# Side-chain replacements in a minibinder against a CheX-like protein

The target is a bacterial chemotaxis phosphatase CheX-like domain-containing protein.

Target sequence: MNSADYKQLLKKAIIETIENLAFIQLIEAEDPRAFDSGPGYSQDMLSVYMPVKSEYGILIMSASNAILKETARNIFALEPDAEIGENVINDTVSELLNTVSGQFMRSLTPKDEFYELGLPVVGTFDLSNVNGESVSCAFETEHGDKLFISYIRISK

Starting binder: MSELIRLAFAFYRLINEYPYEEMRELAKEIYEVLKEEVEDKELVERIYNNLMRIVEYMEEKKKRQ

The two are predicted to dock like this:
């Protein structure tokens, strides 16, 4: 698989998951590099990462608190301004990455082969000593709320 | 509510592995368990309705393709 194939599968996984589960449409941003997907750790963003153990990979996602709140509200059919607690937001981002990673790896993995995933961890992944090939996608909702997702295959 | 978010995502992860009729039956079983475990009846109803809504949405989406 080349990088364009990985990117297409990753893009499909995140778009379909959030649309089917939470009825939120994601619009791909034209240039992920222009958004600088690395520093998505402002007060308005929450980051999560997850190892893909079967191929020395790491999935990294950052999503605005607004997207995570909207997801939770839509799952429970709540009012648009309903209060959403921090632990619900943390569980939402973790479950979202867990679900996306499964869809991504199922699409990437031949029918008769196995893949192995770790567990999602809320927080930033330290990239300072990581070398590898990566694919990245950036998205916005209709409201301009942002989501970034990357898959890195770590060179050893 | 955190635990219920996890339940919704777990339900979604299964939906592509089983027939939609079996997923509707699973949603009903979840509803019956939650009615006994969760005091907030309105919350239980909303969760059940949303699980069914997800199934209906995906079933309708598949028919259009």
């Amino acid at each position: 698989m080349n990088s364009a194939d990985y990117k297409q599968l990753l893009k499909k996984a995140i778009i379909e998951t959030i649309e089917n589960l939470a009825f939120i449409q994601l619009i791909e941003a034209e240039d992920p590099r222009a958004f600088d997907s690395g520093p998505g750790y402002s007060q308005d963003m929450l980051s999560v990462y997850m190892p893909v153990k079967s191929e020395y990979g790491i999935l990294i996602m950052s999503a605005s608190n607004a997207i995570l709140k909207e997801t939770a509200r839509n799952i429970f059919a709540l009012e648009p301004d309903a209060e959403i607690g921090e632990n619900v937001i943390n569980d939402t981002v973790s479950e979202l990455l867990n679900t996306v990673s499964g869809q991504f790896m199922r699409s990437l993995t031949p029918k008769d082969e196995f893949y192995e995933l770790g567990l999602p961890v809320v927080g930033t992944f330290d990239l300072s000593n990581v070398n590898g090939e990566s694919v990245s996608c950036a998205f916005e909702t209709e409201h301009g709320d942002k989501l970034f997702i990357s898959y890195i295959r770590i060179s050893k | 509510m955190s635990e219920l978010i996890r339940l919704a995502f777990a339900f979604y992860r299964l939906i592509n592995e089983y027939p939609y009729e079996e997923m509707r039956e699973l949603a009903k079983e979840i509803y019956e368990v939650l009615k006994e475990e969760v005091e907030d009846k309105e919350l239980v109803e909303r969760i059940y309705n949303n699980l069914m809504r997800i199934v209906e949405y995906m079933e309708e989406k598949k028919k259009r393709q």

None of these binders has been made or assayed, and all structures and binding effects are computed predictions.

## The nonpolar centre and its rim

Step 1 changes binder Met1 to Ile, Leu4 to Ile and Phe9 to His. Under this variant, interaction with the target is predicted to be strongly disfavoured, and the starting design remains the reference. Originally, Met1 and Leu4 rest against target Phe76, while Phe9 lies among target Leu21, Ile75, Thr92, Glu95 and Leu96. The variant cannot be placed reliably. A polar histidine may suit that largely nonpolar site poorly, although its effect is not isolated.

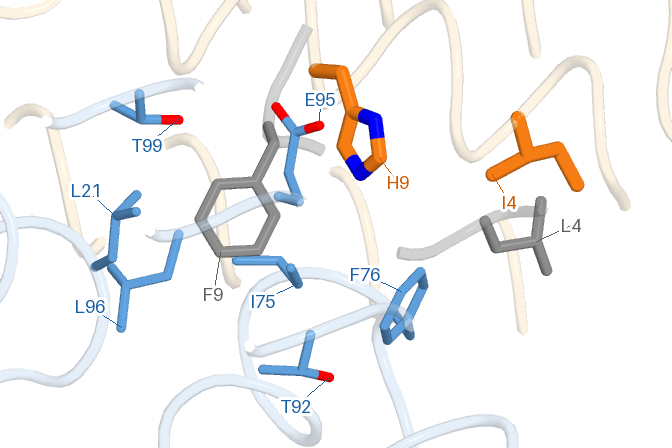
Phe9 to His and Leu4 to Ile near target Leu21, Ile75, Phe76 and Leu96, with old side chains in gray, new ones in orange and target residues in blue. Each close-up shows one of several predicted models, with close polar atoms joined by dashes; some don't hold up in repeat predictions, and the text doesn't count them.

Step 2 changes binder Ile47 to Leu. Predicted binding is better than that of the reference, and the replacement is carried forward. Both isomers contact target Phe76, but with leucine, binder Ala8 reaches target Ile75, and binder Arg46 settles against Phe76 and moves its backbone hydrogen bond from that residue to target Ala77. Leucine's different branching may let its neighbours fit more closely.

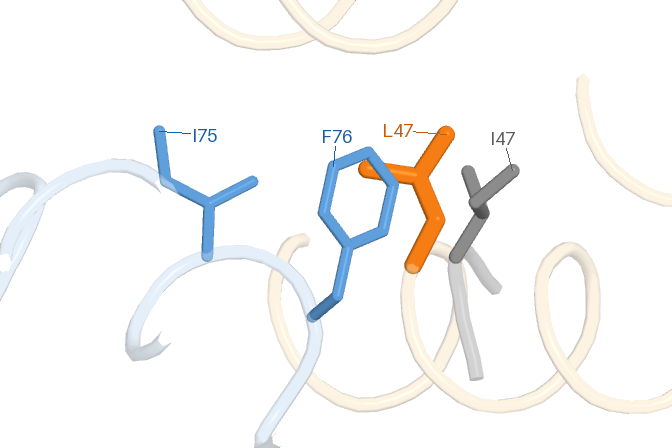
Ile47 to Leu beside target Ile75 and Phe76.

Step 3 changes binder Tyr57 to Phe. The prediction reads this as neutral for binding, so tyrosine stays. Phenylalanine gives up the hydrogen bond to target Glu19 but lies against Glu19, Asn20 and Phe23, suggesting that the ring contributes more than the hydroxyl.

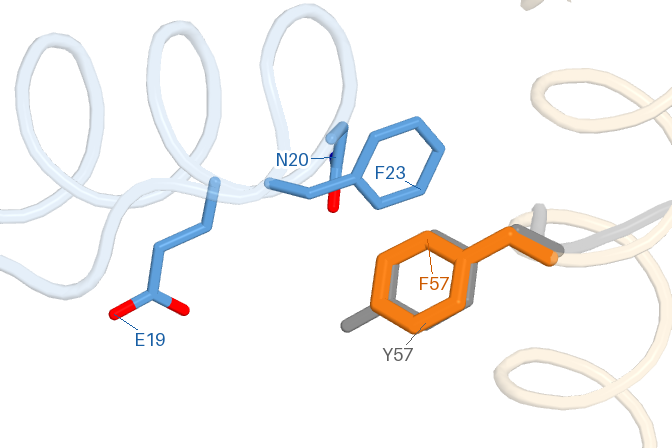
Tyr57 to Phe beside target Glu19, Asn20 and Phe23.

Step 4 changes binder Ile5 to Leu, Glu29 to Ala, Asn49 to Ile and Asn50 to Gly. Relative to the reference, the variant is predicted to be a better binder, and all four replacements are kept. Leu5 retains target Ala72, Ile75 and Phe76 and exchanges Val88 for Asp91 and Thr92. Ile49 makes a new contact with target Ala77, whereas Gly50 forfeits the asparagine's hydrogen bond to the backbone of target Ile75. Position 29 stays off the interface. Improved nonpolar packing may outweigh the lost bond, but no single replacement can be credited.

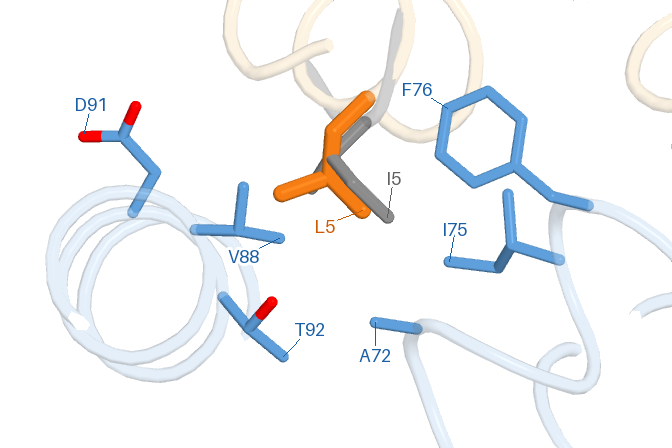
Ile5 to Leu among target Ala72, Ile75, Phe76, Val88, Asp91 and Thr92.

Step 5 changes binder Ile54 to Ser. In silico, this should sharply lower affinity, and it is discarded. Isoleucine sits against target Leu21, whereas serine only grazes Leu21 and Phe23. Farther away, binder Leu5 loses target Ala72 and binder Arg6 loses its salt bridge to target Asp91. A small polar side chain probably leaves this hydrophobic spot underfilled and unsettles the wider fit.

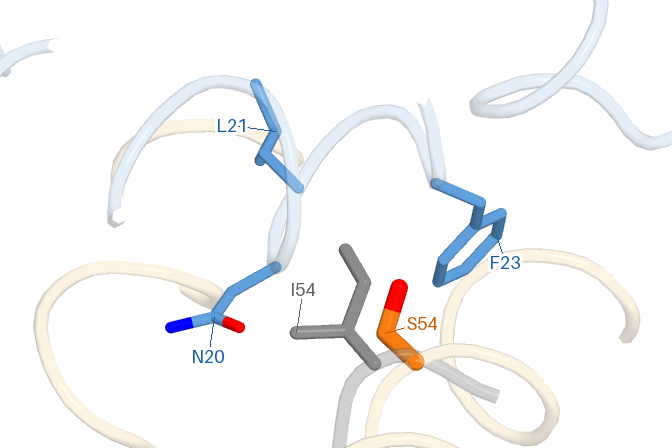
Ile54 to Ser near target Asn20, Leu21 and Phe23.

Step 6 changes binder Asn16 to Ala, Leu43 to Phe and Lys61 to Met. Interaction is expected to be heavily disfavoured under this variant, which is not retained. Ala16 only brushes target Gln103, and Phe43 fails to keep the leucine's contact with target Phe76. Uncharged Met61 loses both the salt bridge to target Glu19 and the hydrogen bond to Asn20. The changes at 43 and 61 could each contribute.

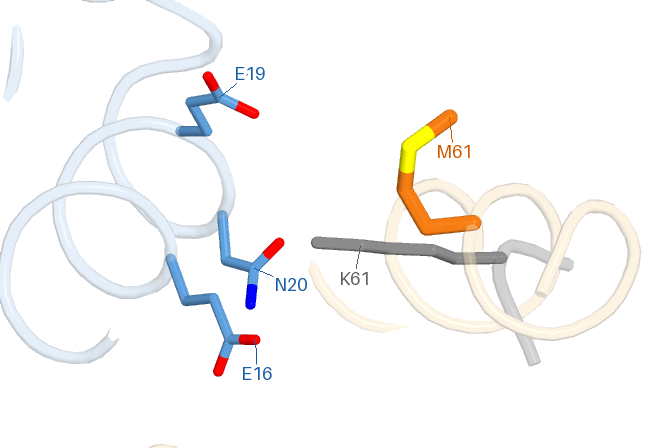
Lys61 to Met near target Glu16, Glu19 and Asn20.

## Binder helix 1 and its neighbours

Step 7 changes binder Leu5 to Met, Phe9 to Met and Leu47 to Ala. Modelled binding is far worse than that of the reference, which stands. Met5 keeps most of the leucine's partners, Met9 still meets target Leu21, Ile75, Glu95 and Leu96, and Ala47 still touches target Phe76. Binder Arg6 shifts its salt bridge from target Asp91 to Glu95. These similar contacts do not explain so large a loss, though flexible methionines and a small alanine may fill the space less well.

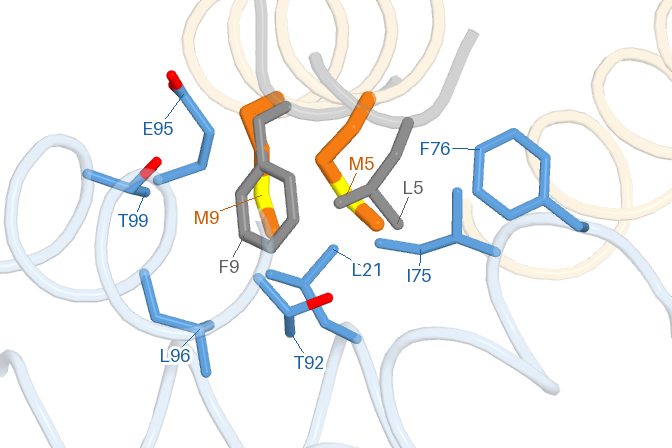
Leu5 to Met and Phe9 to Met near target Leu21, Ile75, Phe76, Glu95 and Leu96.

Step 8 changes binder Arg6 to Ile, Ala8 to Lys, Tyr12 to Pro and Glu17 to Lys. The calculation treats this as a major loss for binding, and the set is dropped. No dependable bound arrangement emerges. The replacements remove Arg6's charge pairing with target Asp91 and Tyr12's ring from target Thr17, Asn20, Leu21 and Thr99. Proline may also distort helix 1, and lysine at 8 brings bulk and charge close to target Ile75.

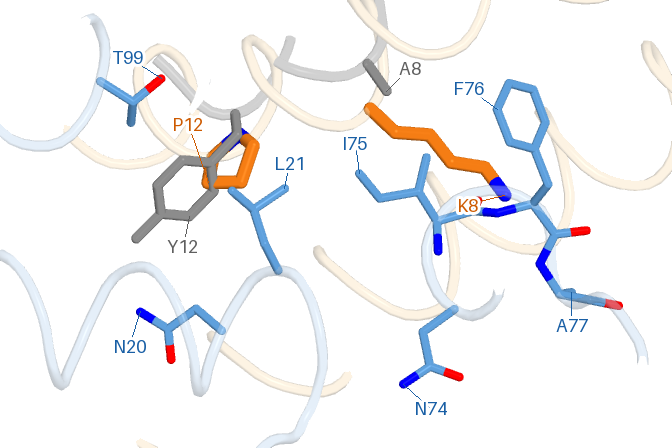
Tyr12 to Pro and Ala8 to Lys near target Asn20, Leu21, Ile75 and Thr99, with the variant overlaid on the earlier design's pose.

Step 9 changes binder Leu5 to Val, Glu17 to Tyr, Leu43 to Asn and Ile54 to Ser. Compared with the reference, the result is predicted to be a much poorer binder and is set aside. The shorter Val5 keeps only target Phe76 and Asp91, and Asn43 scarcely reaches Phe76. Tyr17 gains a hydrogen bond to target Arg106, but Ser54 again loosens the contact with target Leu21. Given step 5, the serine alone could account for the decline.

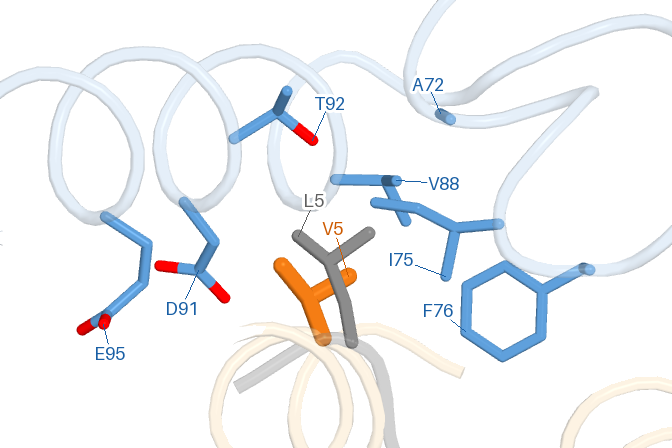
Leu5 to Val among target Ala72, Ile75, Phe76, Asp91 and Thr92.

Step 10 changes binder Leu4 to Tyr, Leu5 to Thr and Arg46 to Trp. Computed affinity falls steeply, and the reference is unchanged. All three original residues contact target Phe76, and Arg46 also hydrogen bonds to the backbone of target Ala77. The variant has no trustworthy pose, so it is only an inference that two large rings and a short polar residue disrupt the fit around Phe76.

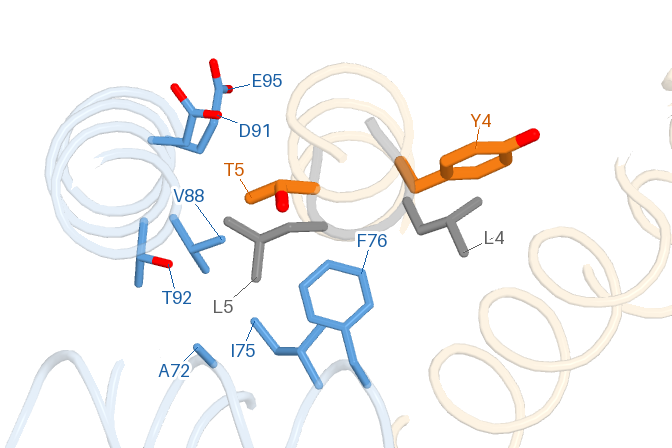
Leu5 to Thr and Leu4 to Tyr near target Ala72, Ile75, Phe76 and Val88.

Step 11 changes binder Tyr12 to His. Under this replacement, interaction is predicted to be strongly disfavoured, and tyrosine is kept. Histidine still touches target Asn20 and Leu21 but loses Thr17, Thr99 and the hydrogen bond to Asn20. The smaller, more polar ring appears unable to span the site that tyrosine covers.

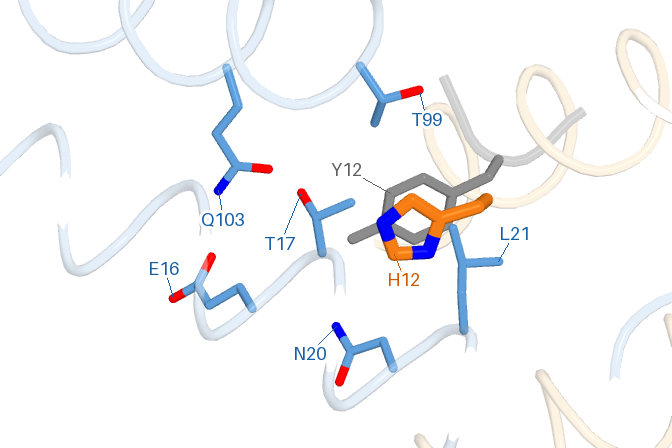
Tyr12 to His among target Thr17, Asn20, Leu21 and Thr99.

## The charged and polar margins

Step 12 changes binder Arg13 to Glu, Arg46 to Tyr and Arg53 to Pro. Predicted binding falls well below that of the reference, and none is adopted. Glu13 still hydrogen bonds to target Thr99, but replaces a salt bridge to target Glu95 with a like charge. Tyr46 leaves target Phe76 and Ala77 for Leu78. Pro53 has little contact with target Phe23, which the arginine lay against, and may bend helix 3. These effects cannot be separated.

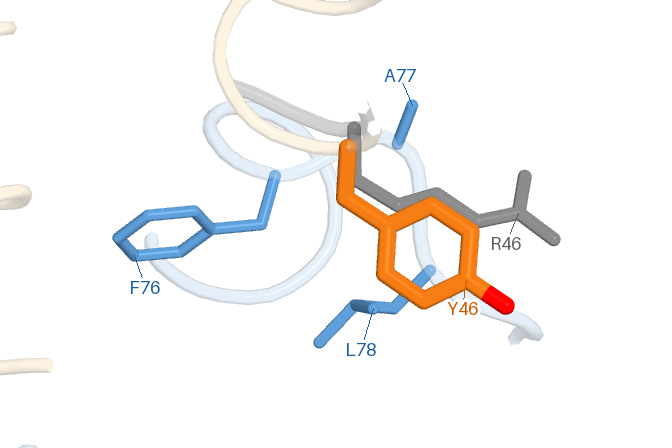
Arg46 to Tyr near target Phe76, Ala77 and Leu78.

Step 13 changes binder Arg6 to Gln, Arg13 to Tyr, Leu43 to Asn and Leu47 to Phe. The model counts this as a loss for binding, so the reference holds. The arginines' salt bridges to target Asp91 and Glu95 disappear, and Tyr13 finds no lasting partner. Asn43 largely withdraws from target Phe76, while Phe47 contacts both Phe76 and Ile75. The added packing may be too little to offset the missing positive charge opposite this acidic edge.

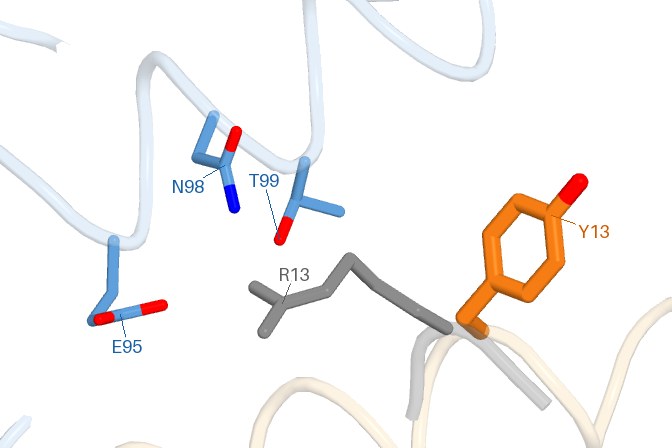
Arg13 to Tyr near target Glu95, Asn98 and Thr99.

Step 14 changes binder Leu4 to Val, Ile49 to Trp and Tyr57 to Lys. Relative to the reference, this is expected to be a far weaker binder, and it is rejected. Val4 keeps target Phe76, but Trp49 only skims target Ala77. Lys57 still lies along target Asn20 and Phe23 and forms a salt bridge with Glu19, while binder Lys61 loses its own. The bridge is thus merely transferred at the price of a ring, which may explain part of the loss.

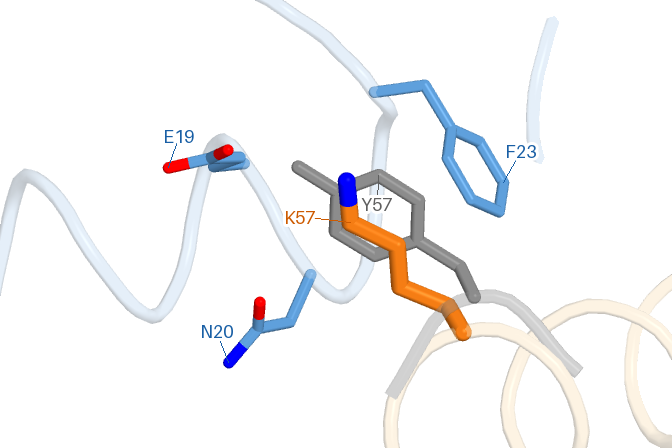
Tyr57 to Lys beside target Glu19, Asn20 and Phe23.

Step 15 changes binder Leu5 to Gln, Arg6 to Asn, Glu17 to Asp and Lys61 to Gln. In silico, affinity should drop substantially, and the variant is not kept. The binder shifts on the target. Gln5 makes only glancing contact with target Phe76 and Val88, Asn6 and Asp17 have no stable partners, and Gln61 moves from target Glu19 and Asn20 to Gln103. Losing a hydrophobic anchor along with salt bridges at both ends plausibly lets the binder slide.

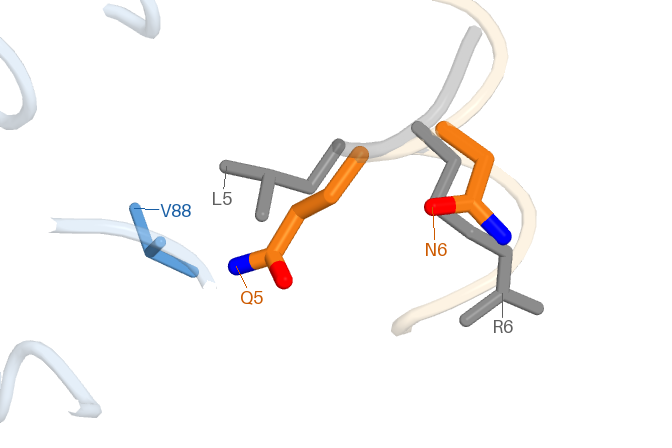
Leu5 to Gln and Arg6 to Asn with target Val88, showing the old binder overlaid on the new pose.

## Around target Ile75 and Phe76

Step 16 changes binder Leu7 to Ile, Ala8 to Gly and Asn16 to Leu. Interaction is predicted to be favoured under this variant, which becomes the reference. Ile7 stays off the interface, Gly8 grazes target Ile75 as alanine did, and Leu16 lightly touches target Gln103. Elsewhere, binder Phe9 regains target Thr92, and binder Ile54 adds target Phe23 and Ile75, although binder Arg53 loses Phe23. The benefit seems indirect, perhaps from closer seating of the helices, and cannot be assigned to one replacement.

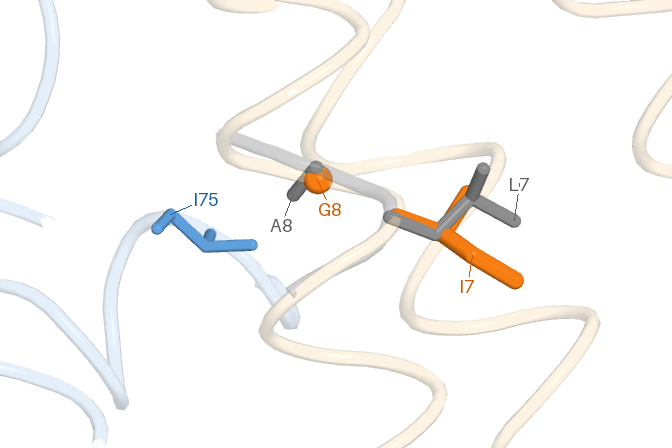
Ala8 to Gly and Leu7 to Ile near target Ile75.

Step 17 changes binder Leu43 to Gln. Modelled binding is on par with that of the reference, and leucine is retained. Glutamine keeps the contact with target Phe76, although binder Arg46 no longer rests on target Ala77. This position appears to tolerate polarity if the side chain can still lie against the ring, which neither asparagine nor phenylalanine did well in earlier variants.

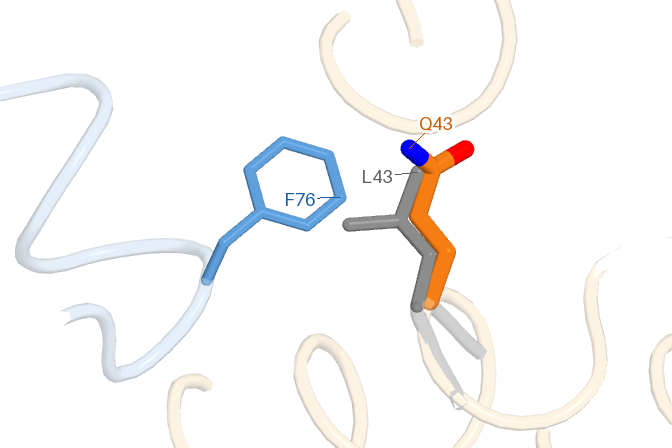
Leu43 to Gln beside target Phe76.

Step 18 changes binder Leu5 to Thr. The prediction marks this as a loss for binding, and it is not carried forward. Leucine touches target Ala72, Phe76, Asp91 and Thr92, whereas threonine keeps only Asp91, and the neighbouring binder Arg6 loses its salt bridge. Threonine is probably too short and polar for this pocket, consistent with the reduced contacts of valine and glutamine here.

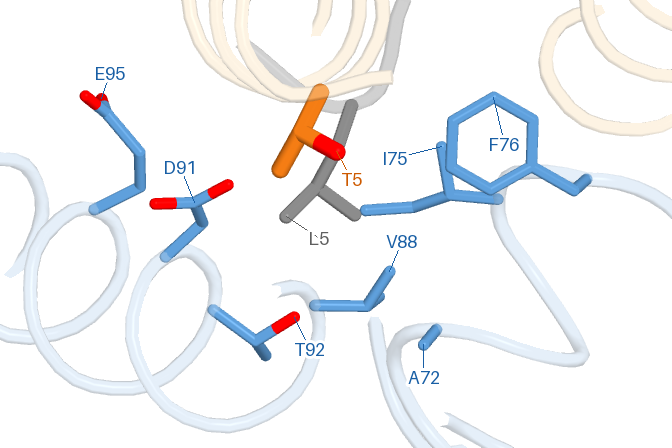
Leu5 to Thr among target Ala72, Phe76, Asp91 and Thr92.

Step 19 changes binder Arg6 to Gln, Phe9 to Tyr and Leu51 to Asn. Against the reference, the variant is predicted to be a poorer binder and is discarded. Tyr9 keeps the phenylalanine's partners and adds target Thr71, but Gln6 cannot form the salt bridge to target Asp91. Asn51, like leucine, is only marginally in contact with target Ile75, while binder Ile54 loses target Leu21 and Ile75. Lost charge, a buried hydroxyl or looser packing near 54 could each be responsible.

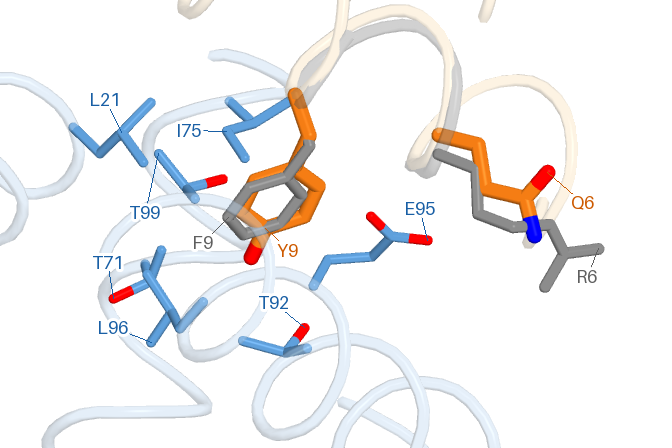
Phe9 to Tyr and Arg6 to Gln near target Leu21, Thr71, Ile75, Glu95 and Leu96.

## The resulting interface and its preferences

The best design overall is that of step 16, which also carries the replacements of steps 2 and 4. It has a confidently modelled interface and is predicted to bind far better than the starting design.

Final binder: MSELLRIGFAFYRLILEYPYEEMRELAKAIYEVLKEEVEDKELVERLYIGLMRIVEYMEEKKKRQ

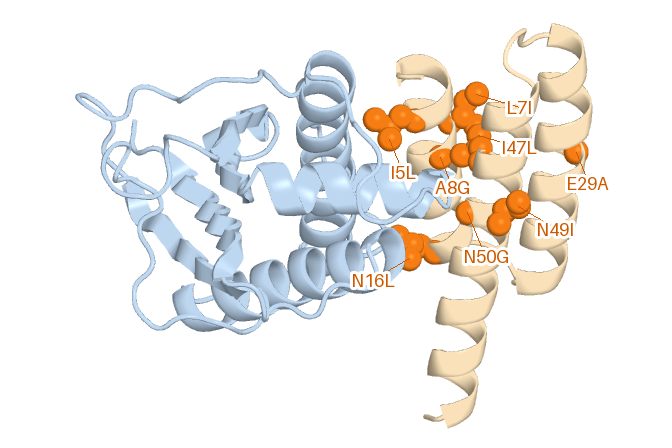
The whole final complex, with the target in pale blue, the binder in pale orange and side chains that differ from the start as orange spheres.

The predictions favour well-fitted hydrophobic side chains from binder helices 1 and 3 over target Leu21, Phe23, Ile75 and Phe76. Single replacements support leucine over threonine at binder position 5, tyrosine over histidine at 12, leucine over isoleucine at 47, and isoleucine over serine at 54. Position 57 accepts either tyrosine or phenylalanine, and 43 either leucine or glutamine.

Evidence from combined replacements is less direct. It favours keeping binder Phe9 in the centre, Arg46 by target Phe76 and Ala77, and Arg6, Arg13 and Lys61 opposite target Asp91, Glu95 and Glu19, respectively. Glycine at binder positions 8 and 50, isoleucine at 49 and leucine at 16 belong to improved variants, but their individual value is unresolved.

The predictions argue most clearly against smaller, more polar side chains at binder positions 5, 12 and 54. More tentatively, they argue against proline within the contacting helices and against removing the positive charges that face the target's acidic residues.